# Recognition of DNA polymerase V by a nanobody

The target was DNA polymerase V from Prevotellaceae, possibly a single domain of it.

Target sequence: MQIIQGNFTKRLKLPIAEGLKAGFPSPADGYMHETLDFNHDLIRNPEATFYGKVAGDSMVEAGICSGDIAVIDRSIEPRHGDVVVGYINEEFTIKYLDLSHRDEGYIELRPANPNFQPIRIDENDAFEVWGVVVWTIKNWRRY

Starting nanobody, numbered sequentially rather than by an antibody scheme: DVQLQASGGGSVQAGGSLRLSCVASQNKIPEAWAGWYRQVPGSQRERVALIFIRATSYAGSVEGRFTISRDNAKNSIYLQMNNLKPEDSAVYYCRANVDGEYWGQGTQVTVSS

Backbone model:
Amino acid sequence: MQIIQGNFTKRLKLPIAEGLKAGFPSPADGYMHETLDFNHDLIRNPEATFYGKVAGDSMVEAGICSGDIAVIDRSIEPRHGDVVVGYINEEFTIKYLDLSHRDEGYIELRPANPNFQPIRIDENDAFEVWGVVVWTIKNWRRY
Amino acid sequence: DVQLQASGGGSVQAGGSLRLSCVASQNKIPEAWAGWYRQVPGSQRERVALIFIRATSYAGSVEGRFTISRDNAKNSIYLQMNNLKPEDSAVYYCRANVDGEYWGQGTQVTVSS
């Protein structure tokens, strides 16, 4: 997984349409009079936010596929059930954080793919939750 | 690398309280496993309390009396020890396992009956 520090300083307001539907086609219900600026409106802590290029299939059932871009915030305190970037065995990995076994002295990094096994981590493993995934970006068309 | 500095030990009567502190002197303690261990001379170090984020775990002999906490803004972990007993007397060591194992130098706790 490749990690790149984000640059979120540019302002770019783009129109947003309300009520787009993914089912049967329907007429547009309005007009675009609101704007969204990704850097300003969706990035809470720009100085602590990074991009990660997803590699592998361990999270496909969460909708996170190889080639997607993860937006990772290092200032967020991780919680049980978060999608996190962990640093273990000198590699970054993207998984669910499972804190439910804390009374048993370990935590797990859980995949969203039945072909992958959870990673069990205790106090004797060199491990860090590097950051929390707050967004993913999927490129449907390559130019 | 992480360098850990332990403090807050001392002498106290049974039933008393102490608060141990462990500060990383040059680097932040990241979201990693950290904890407190204790050792009586001639014995192995024993695990007292662990913390990962806000998830905590305690040895049975201290549960309900000791509380581990982390303050990332101060780059510190703490052990609040209440209702101390003579058998709690030991050298207390903090530990973090980030990119490898790091130990504090230890702080002595002595509990008189």
């Amino acid at each position: 997984m490749q990690i790149i520090q984000g640059n979120f300083t540019k302002r770019l307001k783009l129109p947003i349409a309300e009520g787009l539907k993914a089912g049967f086609p329907s007429p547009a219900d309005g007009y675009m009079h609101e704007t969204l600026d990704f850097n300003h409106d969706l990035i809470r802590n720009p100085e602590a936010t990074f991009y990660g290029k997803v590699a592998g299939d361990s999270m496909v059932e969460a909708g996170i596929c190889s080639g997607d871009i993860a937006v990772i915030d290092r200032s967020i305190e991780p919680r049980h059930g978060d999608v996190v970037v962990g640093y273990i065995n000198e590699e970054f990995t993207i998984k669910y954080l499972d804190l439910s076994h804390r009374d048993e002295g370990y935590i797990e990094l859980r995949p969203a793919n039945p072909n992958f096994q959870p990673i069990r981590i205790d106090e004797n493993d060199a491990f860090e939750v590097w950051g929390v995934v707050v967004w993913t970006i999927k490129n449907w068309r390559r130019y | 690398d992480v360098q850990l500095q332990a403090s807050g030990g001392g002498s106290v009567q049974a039933g008393g309280s102490l608060r141990l502190s462990c500060v990383a002197s040059q680097n932040k303690i990241p979201e990693a496993w950290a904890g407190w261990y204790r050792q009586v001379p001639g014995s192995q170090r024993e695990r007292v309390a662990l913390i990962f984020i806000r998830a905590t775990s305690y040895a049975g002999s201290v549960e309900g009396r000791f509380t581990i906490s982390r303050d990332n803004a101060k780059n510190s972990i703490y052990l609040q020890m209440n209702n101390l007993k003579p058998e709690d007397s030991a050298v207390y060591y903090c530990r973090a396992n980030v990119d490898g194992e790091y130990w504090g130098q230890g702080t002595q706790v002595t509990v008189s009956s």

All structures and outcomes described here were computed, and none was confirmed by experiment.

## 1. Thr56Ile

Thr56, in the binder's CDR2, only grazed target Arg102 and Asp103. Its replacement by isoleucine was predicted to bind worse than the starting design, which remained the baseline. The mutant could not be placed reliably on the target. Trading a hydroxyl for hydrocarbon may suit these charged neighbors poorly, but such slight contacts do not really explain the loss.

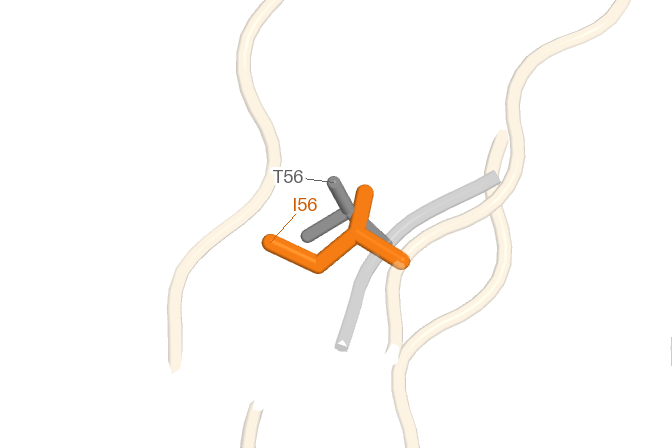
Thr56Ile is shown with the old side chain gray and the new one orange; target residues, blue in these close-ups, are too distant to appear here. Dashes in these pictures mark polar contacts in a single prediction; the description keeps to bonds found in a majority of the models.

## 2. Phe52Asn/Ser57Tyr/Arg95Met

In CDR2, Phe52 lay against target Leu99, Ile107, Phe127 and Val129, while Ser57 brushed target Arg102 and Asp103. Arg95 in CDR3 rested on target Glu123 and hydrogen-bonded to its backbone and to Asn124. Predicted binding was greatly reduced, and no dependable binding mode emerged. The mutant gave up both a hydrophobic ring and a hydrogen-bond donor, and either loss could have mattered.

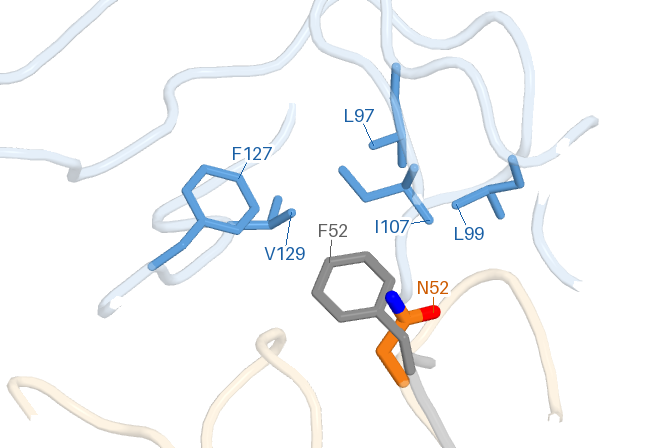
Phe52Asn is superposed on the baseline pose, near target Leu99, Ile107, Phe127 and Val129.

## 3. Glu31Phe/Phe52Trp/Arg54His

Glu31 in CDR1 touched target Pro78 and paired backbones with Val129. Phe52 occupied the target's hydrophobic patch, and Arg54 in CDR2 formed a salt bridge with target Glu77. The combination was computed to be strongly unfavorable, with an uncertain placement. Tryptophan may have been too large for the patch, and mostly uncharged histidine would replace the salt bridge poorly, though neither edit was isolated.

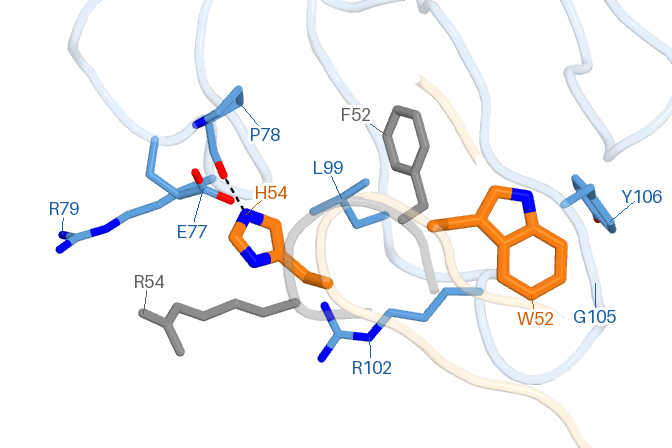
Phe52Trp and Arg54His are shown with target residues including Glu77, Pro78, Leu99 and Arg102.

## 4. Phe52Gln/Ser57Arg

These edits replaced the ring lying on target Leu99 and Ile107 and the serine at the fringe of target Arg102 and Asp103. The mutant was predicted to bind far more weakly and had no well-defined position. A polar amide was probably a poor partner for the hydrophobic patch, although the new arginine may also have contributed.

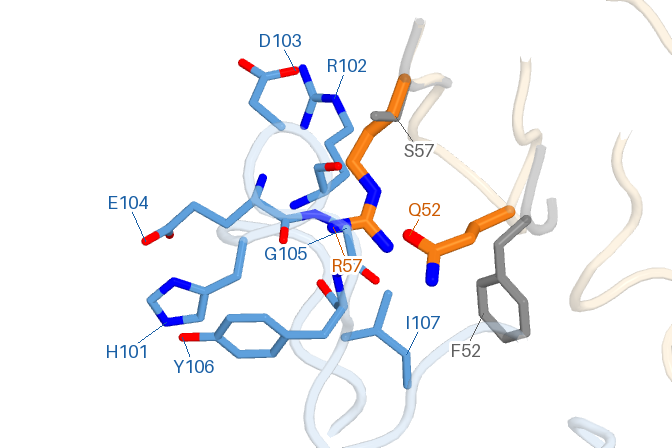
Phe52Gln and Ser57Arg are superposed on the baseline pose, near target Arg102, Asp103 and Ile107.

## 5. Trp33Val

Trp33 in CDR1 spread across target Gly105, Tyr106, Ile107, Asp122 and Glu123, and donated a hydrogen bond to the Asp122 backbone. Valine was predicted to be highly deleterious, and the complex could not be modelled with confidence. This single edit showed that position 33 mattered, presumably because a short, branched side chain could not cover the same surface.

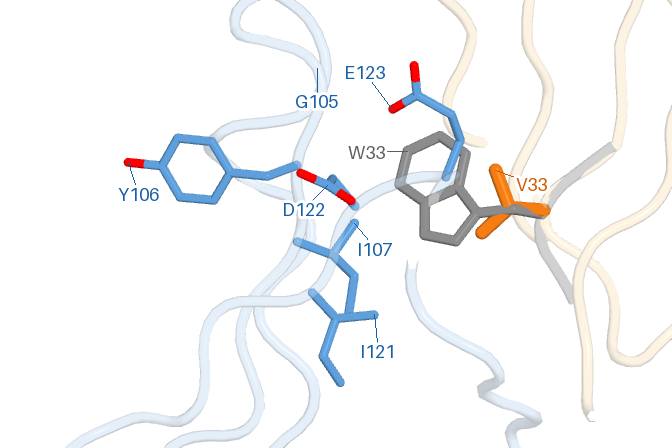
Trp33Val is superposed on the baseline pose, near target Tyr106, Ile107, Asp122 and Glu123.

## 6. Leu50Tyr/Arg54Lys

Leu50 in CDR2 leaned on target Glu123, and Arg54 was paired with target Glu77. The double mutant was predicted to bind much worse, and its orientation was unresolved. Lysine preserved the positive charge, though not arginine's reach or hydrogen-bond geometry, while tyrosine added bulk. Either difference might have been responsible.

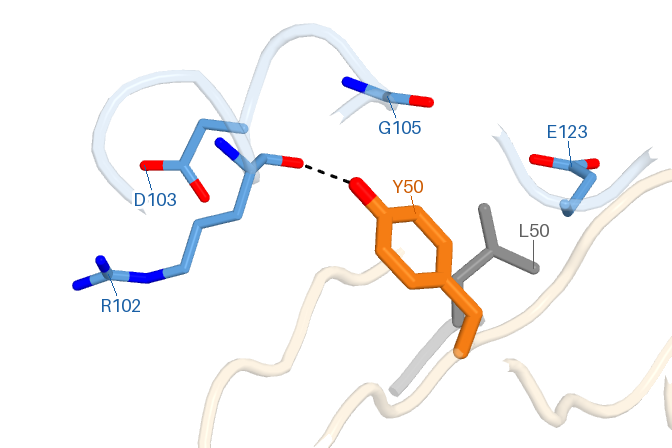
Leu50Tyr is shown with target Arg102, Asp103, Gly105 and Glu123.

## 7. Leu50Phe

Here the leucine against target Glu123 was changed alone. Predicted binding was again sharply reduced, with no reliable placement. A ring at position 50 was therefore enough to cause the loss, even without tyrosine's hydroxyl. It may have crowded Glu123, which also formed a salt bridge with the binder's framework Arg47.

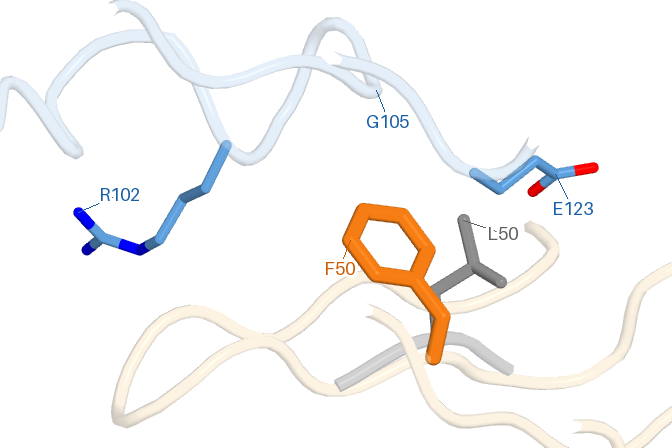
Leu50Phe is shown with target Arg102, Gly105 and Glu123.

## 8. Trp33Leu/Ile53Val/Arg54Ala

Trp33 covered the target surface around Ile107 and Asp122, Ile53 in CDR2 touched target Glu77 and Pro78, and Arg54 neutralized Glu77. Shrinking all three was computed to be very unfavorable and left the binding mode undetermined. The result echoed that of Trp33Val, but the missing salt bridge was an equally plausible cause.

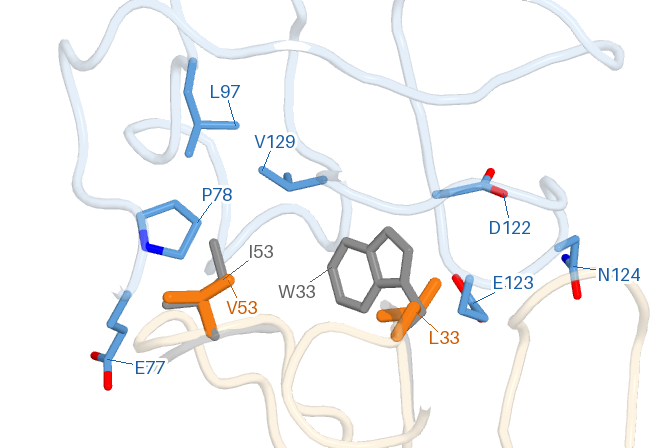
Trp33Leu and Ile53Val are superposed on the baseline pose, near target Glu77, Pro78, Asp122 and Glu123.

## 9. Phe52Arg

The ring contacting target Leu99, Ile107, Phe127 and Val129 was exchanged for arginine, with no other edit. The mutant was predicted to bind far worse and found no convincing position. This established that position 52 was sensitive in its own right. A charged group is costly to strip of water, and these nonpolar residues probably offered little in return.

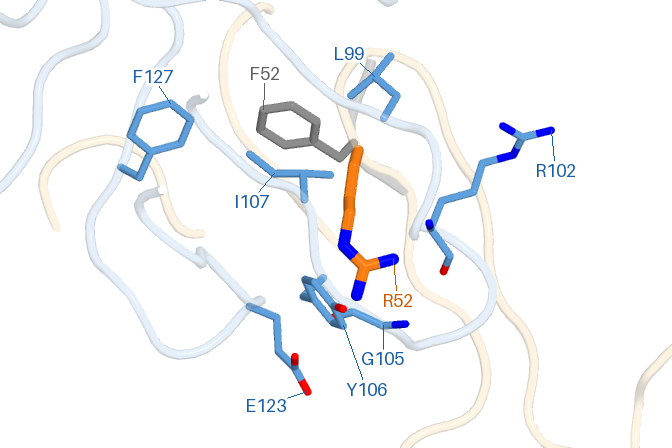
Phe52Arg is superposed on the baseline pose, near target Leu99, Arg102, Ile107 and Phe127.

## 10. Pro30Tyr/Ala55Trp

Pro30 in CDR1 rested on target Glu128, and Ala55 in CDR2 on target Arg102. Predicted binding was essentially unchanged, so the baseline stood.

Tyr30 hydrogen-bonded to the backbone of target Arg74 instead of touching Glu128. Trp55 lay along target Arg102, with hydrogen bonds to its backbone and to Asp103. Meanwhile, binder Trp33 lost touch with target Tyr106 and Ile107, and binder Phe52 with target Val129. Gains at the rim appear to have been offset by looser central packing.

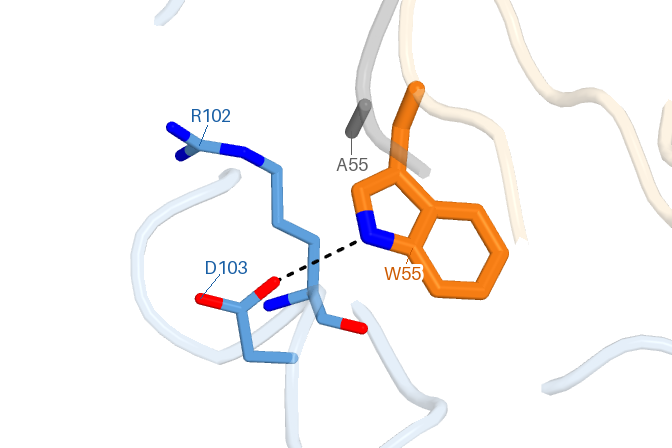
Ala55Trp is shown with target Arg102 and Asp103.

## 11. Trp33Phe

Trp33 spanned target Gly105 to Ile107 and Asp122 to Glu123, its ring nitrogen bonded to the Asp122 backbone. With phenylalanine in its place, the binder was predicted to bind better, and this mutant became the baseline.

Phe33 gave up the hydrogen bond and the contact with target Gly105, kept the other packing and reached target Ile121. The hydrogen bond was evidently dispensable. Set beside the valine and leucine mutants, this suggested that the site favored a flat aromatic face, with the smaller ring fitting better.

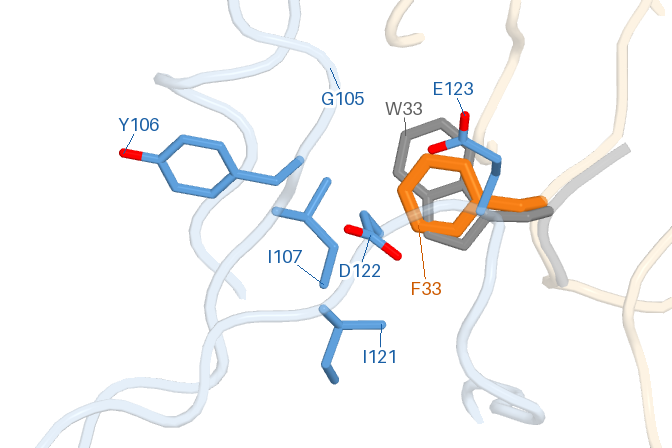
Trp33Phe is shown with target Gly105, Tyr106, Ile107, Ile121, Asp122 and Glu123.

## 12. Glu31Thr/Phe52Val

In the new baseline, Glu31 touched target Pro78 and Val129 and kept its backbone bond to the latter, while Phe52 still filled the hydrophobic patch. The pair of edits was predicted to be strongly deleterious, and no trustworthy complex was obtained. Valine may have been too small despite being nonpolar, although an effect of Thr31 could not be excluded.

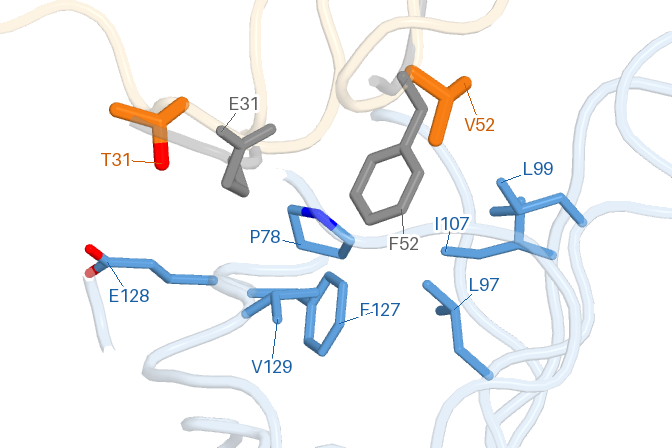
Phe52Val and Glu31Thr are shown with target residues including Pro78, Leu99, Phe127 and Val129.

## 13. Phe52Lys/Ser57Thr

Phe52 sat on the target patch around Ile107 and Phe127, and Ser57 skimmed target Arg102, Asp103 and Gly105. The mutant was predicted to bind much more weakly, with its placement in doubt. Since Phe52Arg alone had behaved similarly, a charge in the patch was a likelier cause than the added methyl at position 57.

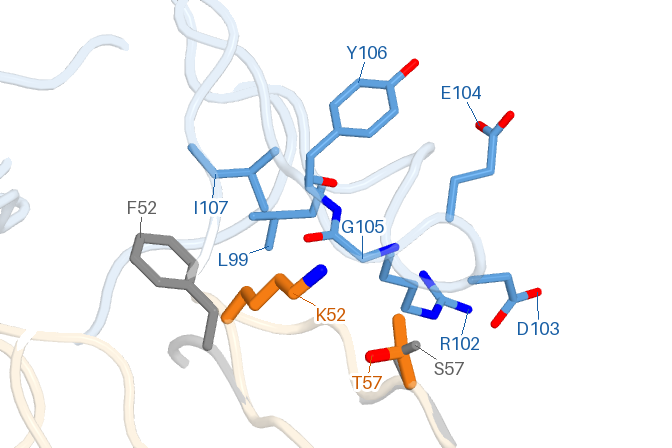
Phe52Lys and Ser57Thr are superposed on the baseline pose, near target Leu99, Arg102, Asp103 and Ile107.

## 14. Leu50Ser/Arg54Trp

Leu50 supported target Glu123, and Arg54 supplied the countercharge to target Glu77. Replacing both was computed to be highly unfavorable, and the binder had no settled orientation. Serine would leave a gap and tryptophan cannot form a salt bridge. With the earlier aromatic mutants, this hinted that position 50 needed an intermediate size, though serine was not tested alone.

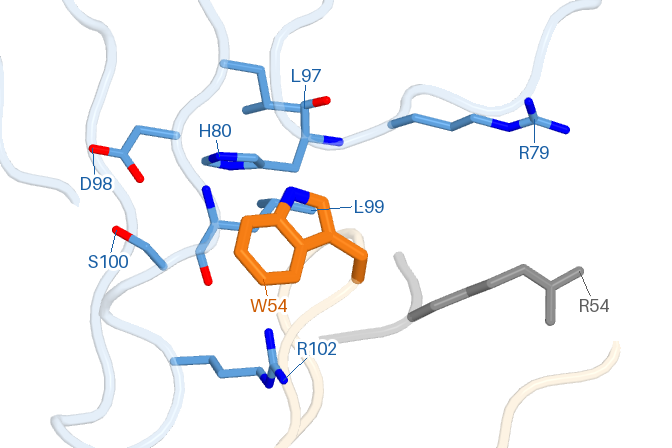
Arg54Trp is superposed on the baseline pose, near target Arg79, His80, Leu99 and Arg102.

## 15. Val98Gly/Asp99Arg

In CDR3, Val98 made a backbone-to-backbone hydrogen bond with target Phe127, and Asp99 scarcely reached target Ala126. Predicted binding was improved, and both edits passed into the baseline.

Gly98 kept the backbone bond, which needs no side chain. Arg99 lay against target Tyr87 and Glu128 and hydrogen-bonded to Glu128 through its own backbone. Elsewhere, packing of binder Phe52 on target Val129 and of binder Arg54 on target Glu77 lapsed, as did the bond from binder Arg95 to target Asn124. Reversing a negative charge near an acidic stretch of the target plausibly outweighed these losses, though glycine's flexibility may also have helped.

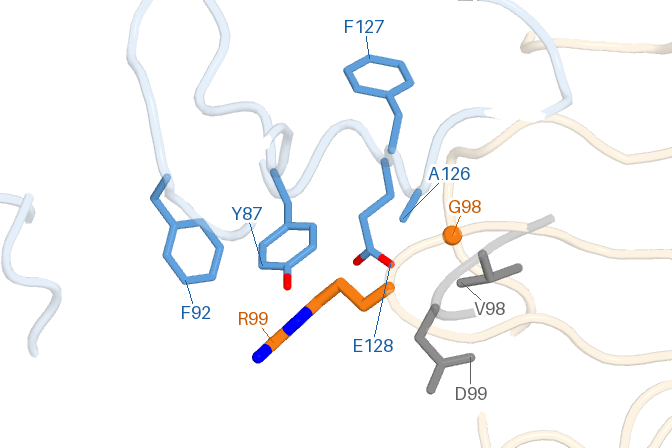
Val98Gly and Asp99Arg are shown with target Tyr87, Phe92, Ala126, Phe127 and Glu128.

## 16. Ile29Leu/Ser57Leu

Ile29 in CDR1 had no persistent contact with the target, and Ser57 only brushed target Arg102. The mutant was predicted to bind more tightly and was adopted as the baseline.

Leu29 likewise stayed clear of the target, whereas Leu57 packed against target Asp103, and binder Arg95 regained its bond to target Asn124. The extra packing may have helped, but so might an indirect effect on CDR1. Earlier edits at position 57 had all accompanied the removal of Phe52, which could have masked any benefit.

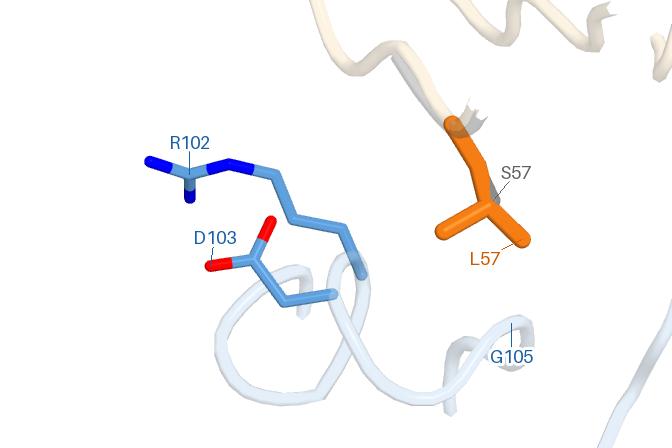
Ser57Leu is shown with target Arg102, Asp103 and Gly105.

## 17. Ala55Thr/Asn97Gln/Glu101Leu

Ala55 touched target Arg102. In CDR3, Asn97 hydrogen-bonded to the backbone of target Glu123 and Asp125, while Glu101 made no lasting contact. Together the edits were predicted to be beneficial, and all three joined the baseline.

Thr55 hydrogen-bonded to target Arg102 and packed against it and Asp103. The longer Gln97 bonded to the backbone of target Asp122 and Asp125 and lay against Glu123 and Phe127. Leu101 met target Asn124, removing a negative charge near that acidic loop.

Around them, binder Ala32 gained target Phe127, and binder Phe33 shifted from target Ile121 toward Gly105 and Tyr106. Binder Leu57 left target Asp103, and binder Arg99 lost its backbone bond to target Glu128. Closer fit and less repulsion may both have contributed, but no edit could be credited individually.

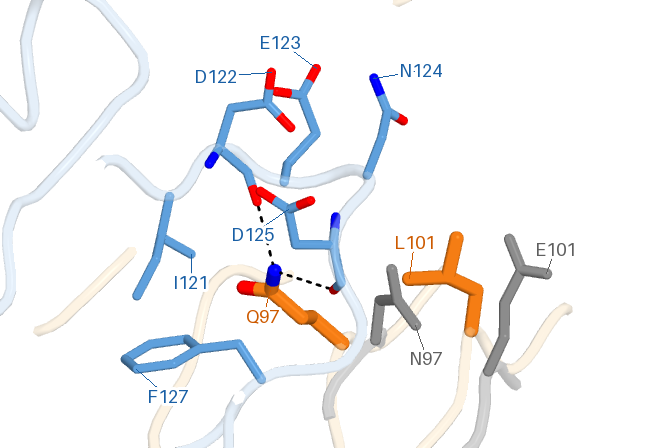
Asn97Gln and Glu101Leu are shown with target Asp122, Glu123, Asn124, Asp125 and Phe127.

## 18. Ala32Leu/Arg54Gly/Leu101Phe

Ala32 in CDR1 nestled against target Phe127 and Glu128, Arg54 formed its salt bridge with target Glu77, and Leu101 touched target Asn124. The mutant was predicted to bind far worse, and the baseline was retained.

Leu32 touched target Ile107 and Phe127, Phe101 spread over target Asn124 to Ala126, and the binder's CDR2 gained contacts with target Asp103 and Gly105. However, Gly54 no longer engaged the target. Binder Pro30 left target Glu128, and binder Glu31 lost both target Pro78 and its backbone bond to Val129. The larger Leu32 may have pried CDR1 away, compounding the loss of the salt bridge.

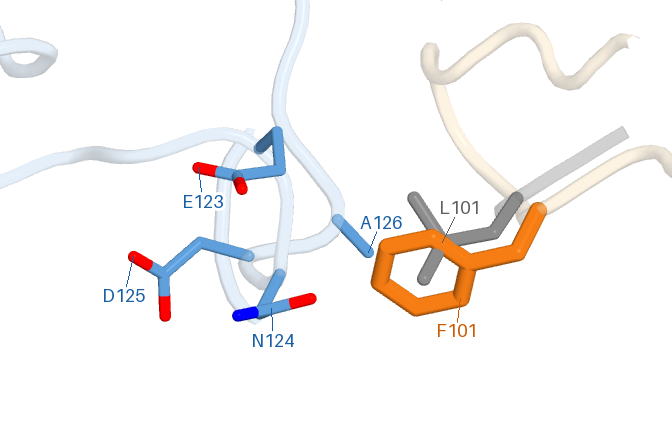
Leu101Phe is shown with target Glu123, Asn124, Asp125 and Ala126.

## The resulting design and the target's preferences

The best design was mutant 17, carrying Ile29Leu/Trp33Phe/Ala55Thr/Ser57Leu/Asn97Gln/Val98Gly/Asp99Arg/Glu101Leu. It was predicted to bind far better than the starting nanobody, through a confidently modelled interface.

Final sequence: DVQLQASGGGSVQAGGSLRLSCVASQNKLPEAFAGWYRQVPGSQRERVALIFIRTTLYAGSVEGRFTISRDNAKNSIYLQMNNLKPEDSAVYYCRAQGRGLYWGQGTQVTVSS

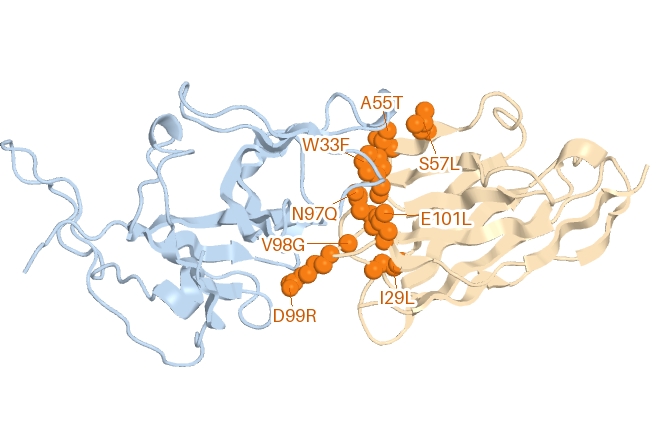
The final complex is shown with the target pale blue, the binder pale orange and the side chains that differ from the start as orange spheres.

The predictions favored phenylalanine at two central binder positions: 33, against target Gly105 to Ile107, Asp122 and Glu123, and 52, against target Leu99, Ile107 and Phe127. Leucine was preferred at binder position 50, beside target Glu123.

Around this core, the favored design met the target's acidic residues with arginines. Binder Arg47 and Arg95 engaged target Glu123, and binder Arg54 paired with target Glu77. Binder Arg99 ended up in a salt bridge with target Glu128 while lying against Tyr87 and Phe92. Backbone bonds joined binder positions 31 and 98 to target Val129 and Phe127. Thr55, Leu57, Gln97 and Leu101 suited the binder's rim, although each was tested only in combination.

The predictions argued most directly against valine at binder position 33, a ring at 50, a positive charge at 52 and isoleucine at 56. Combined edits also cautioned against any other replacement of Phe52, loss of Arg54, bulk at position 32 and acidic residues at 99 and 101. New contacts at the rim brought no predicted gain when the central packing or the backbone pairing of CDR1 was substantially loosened.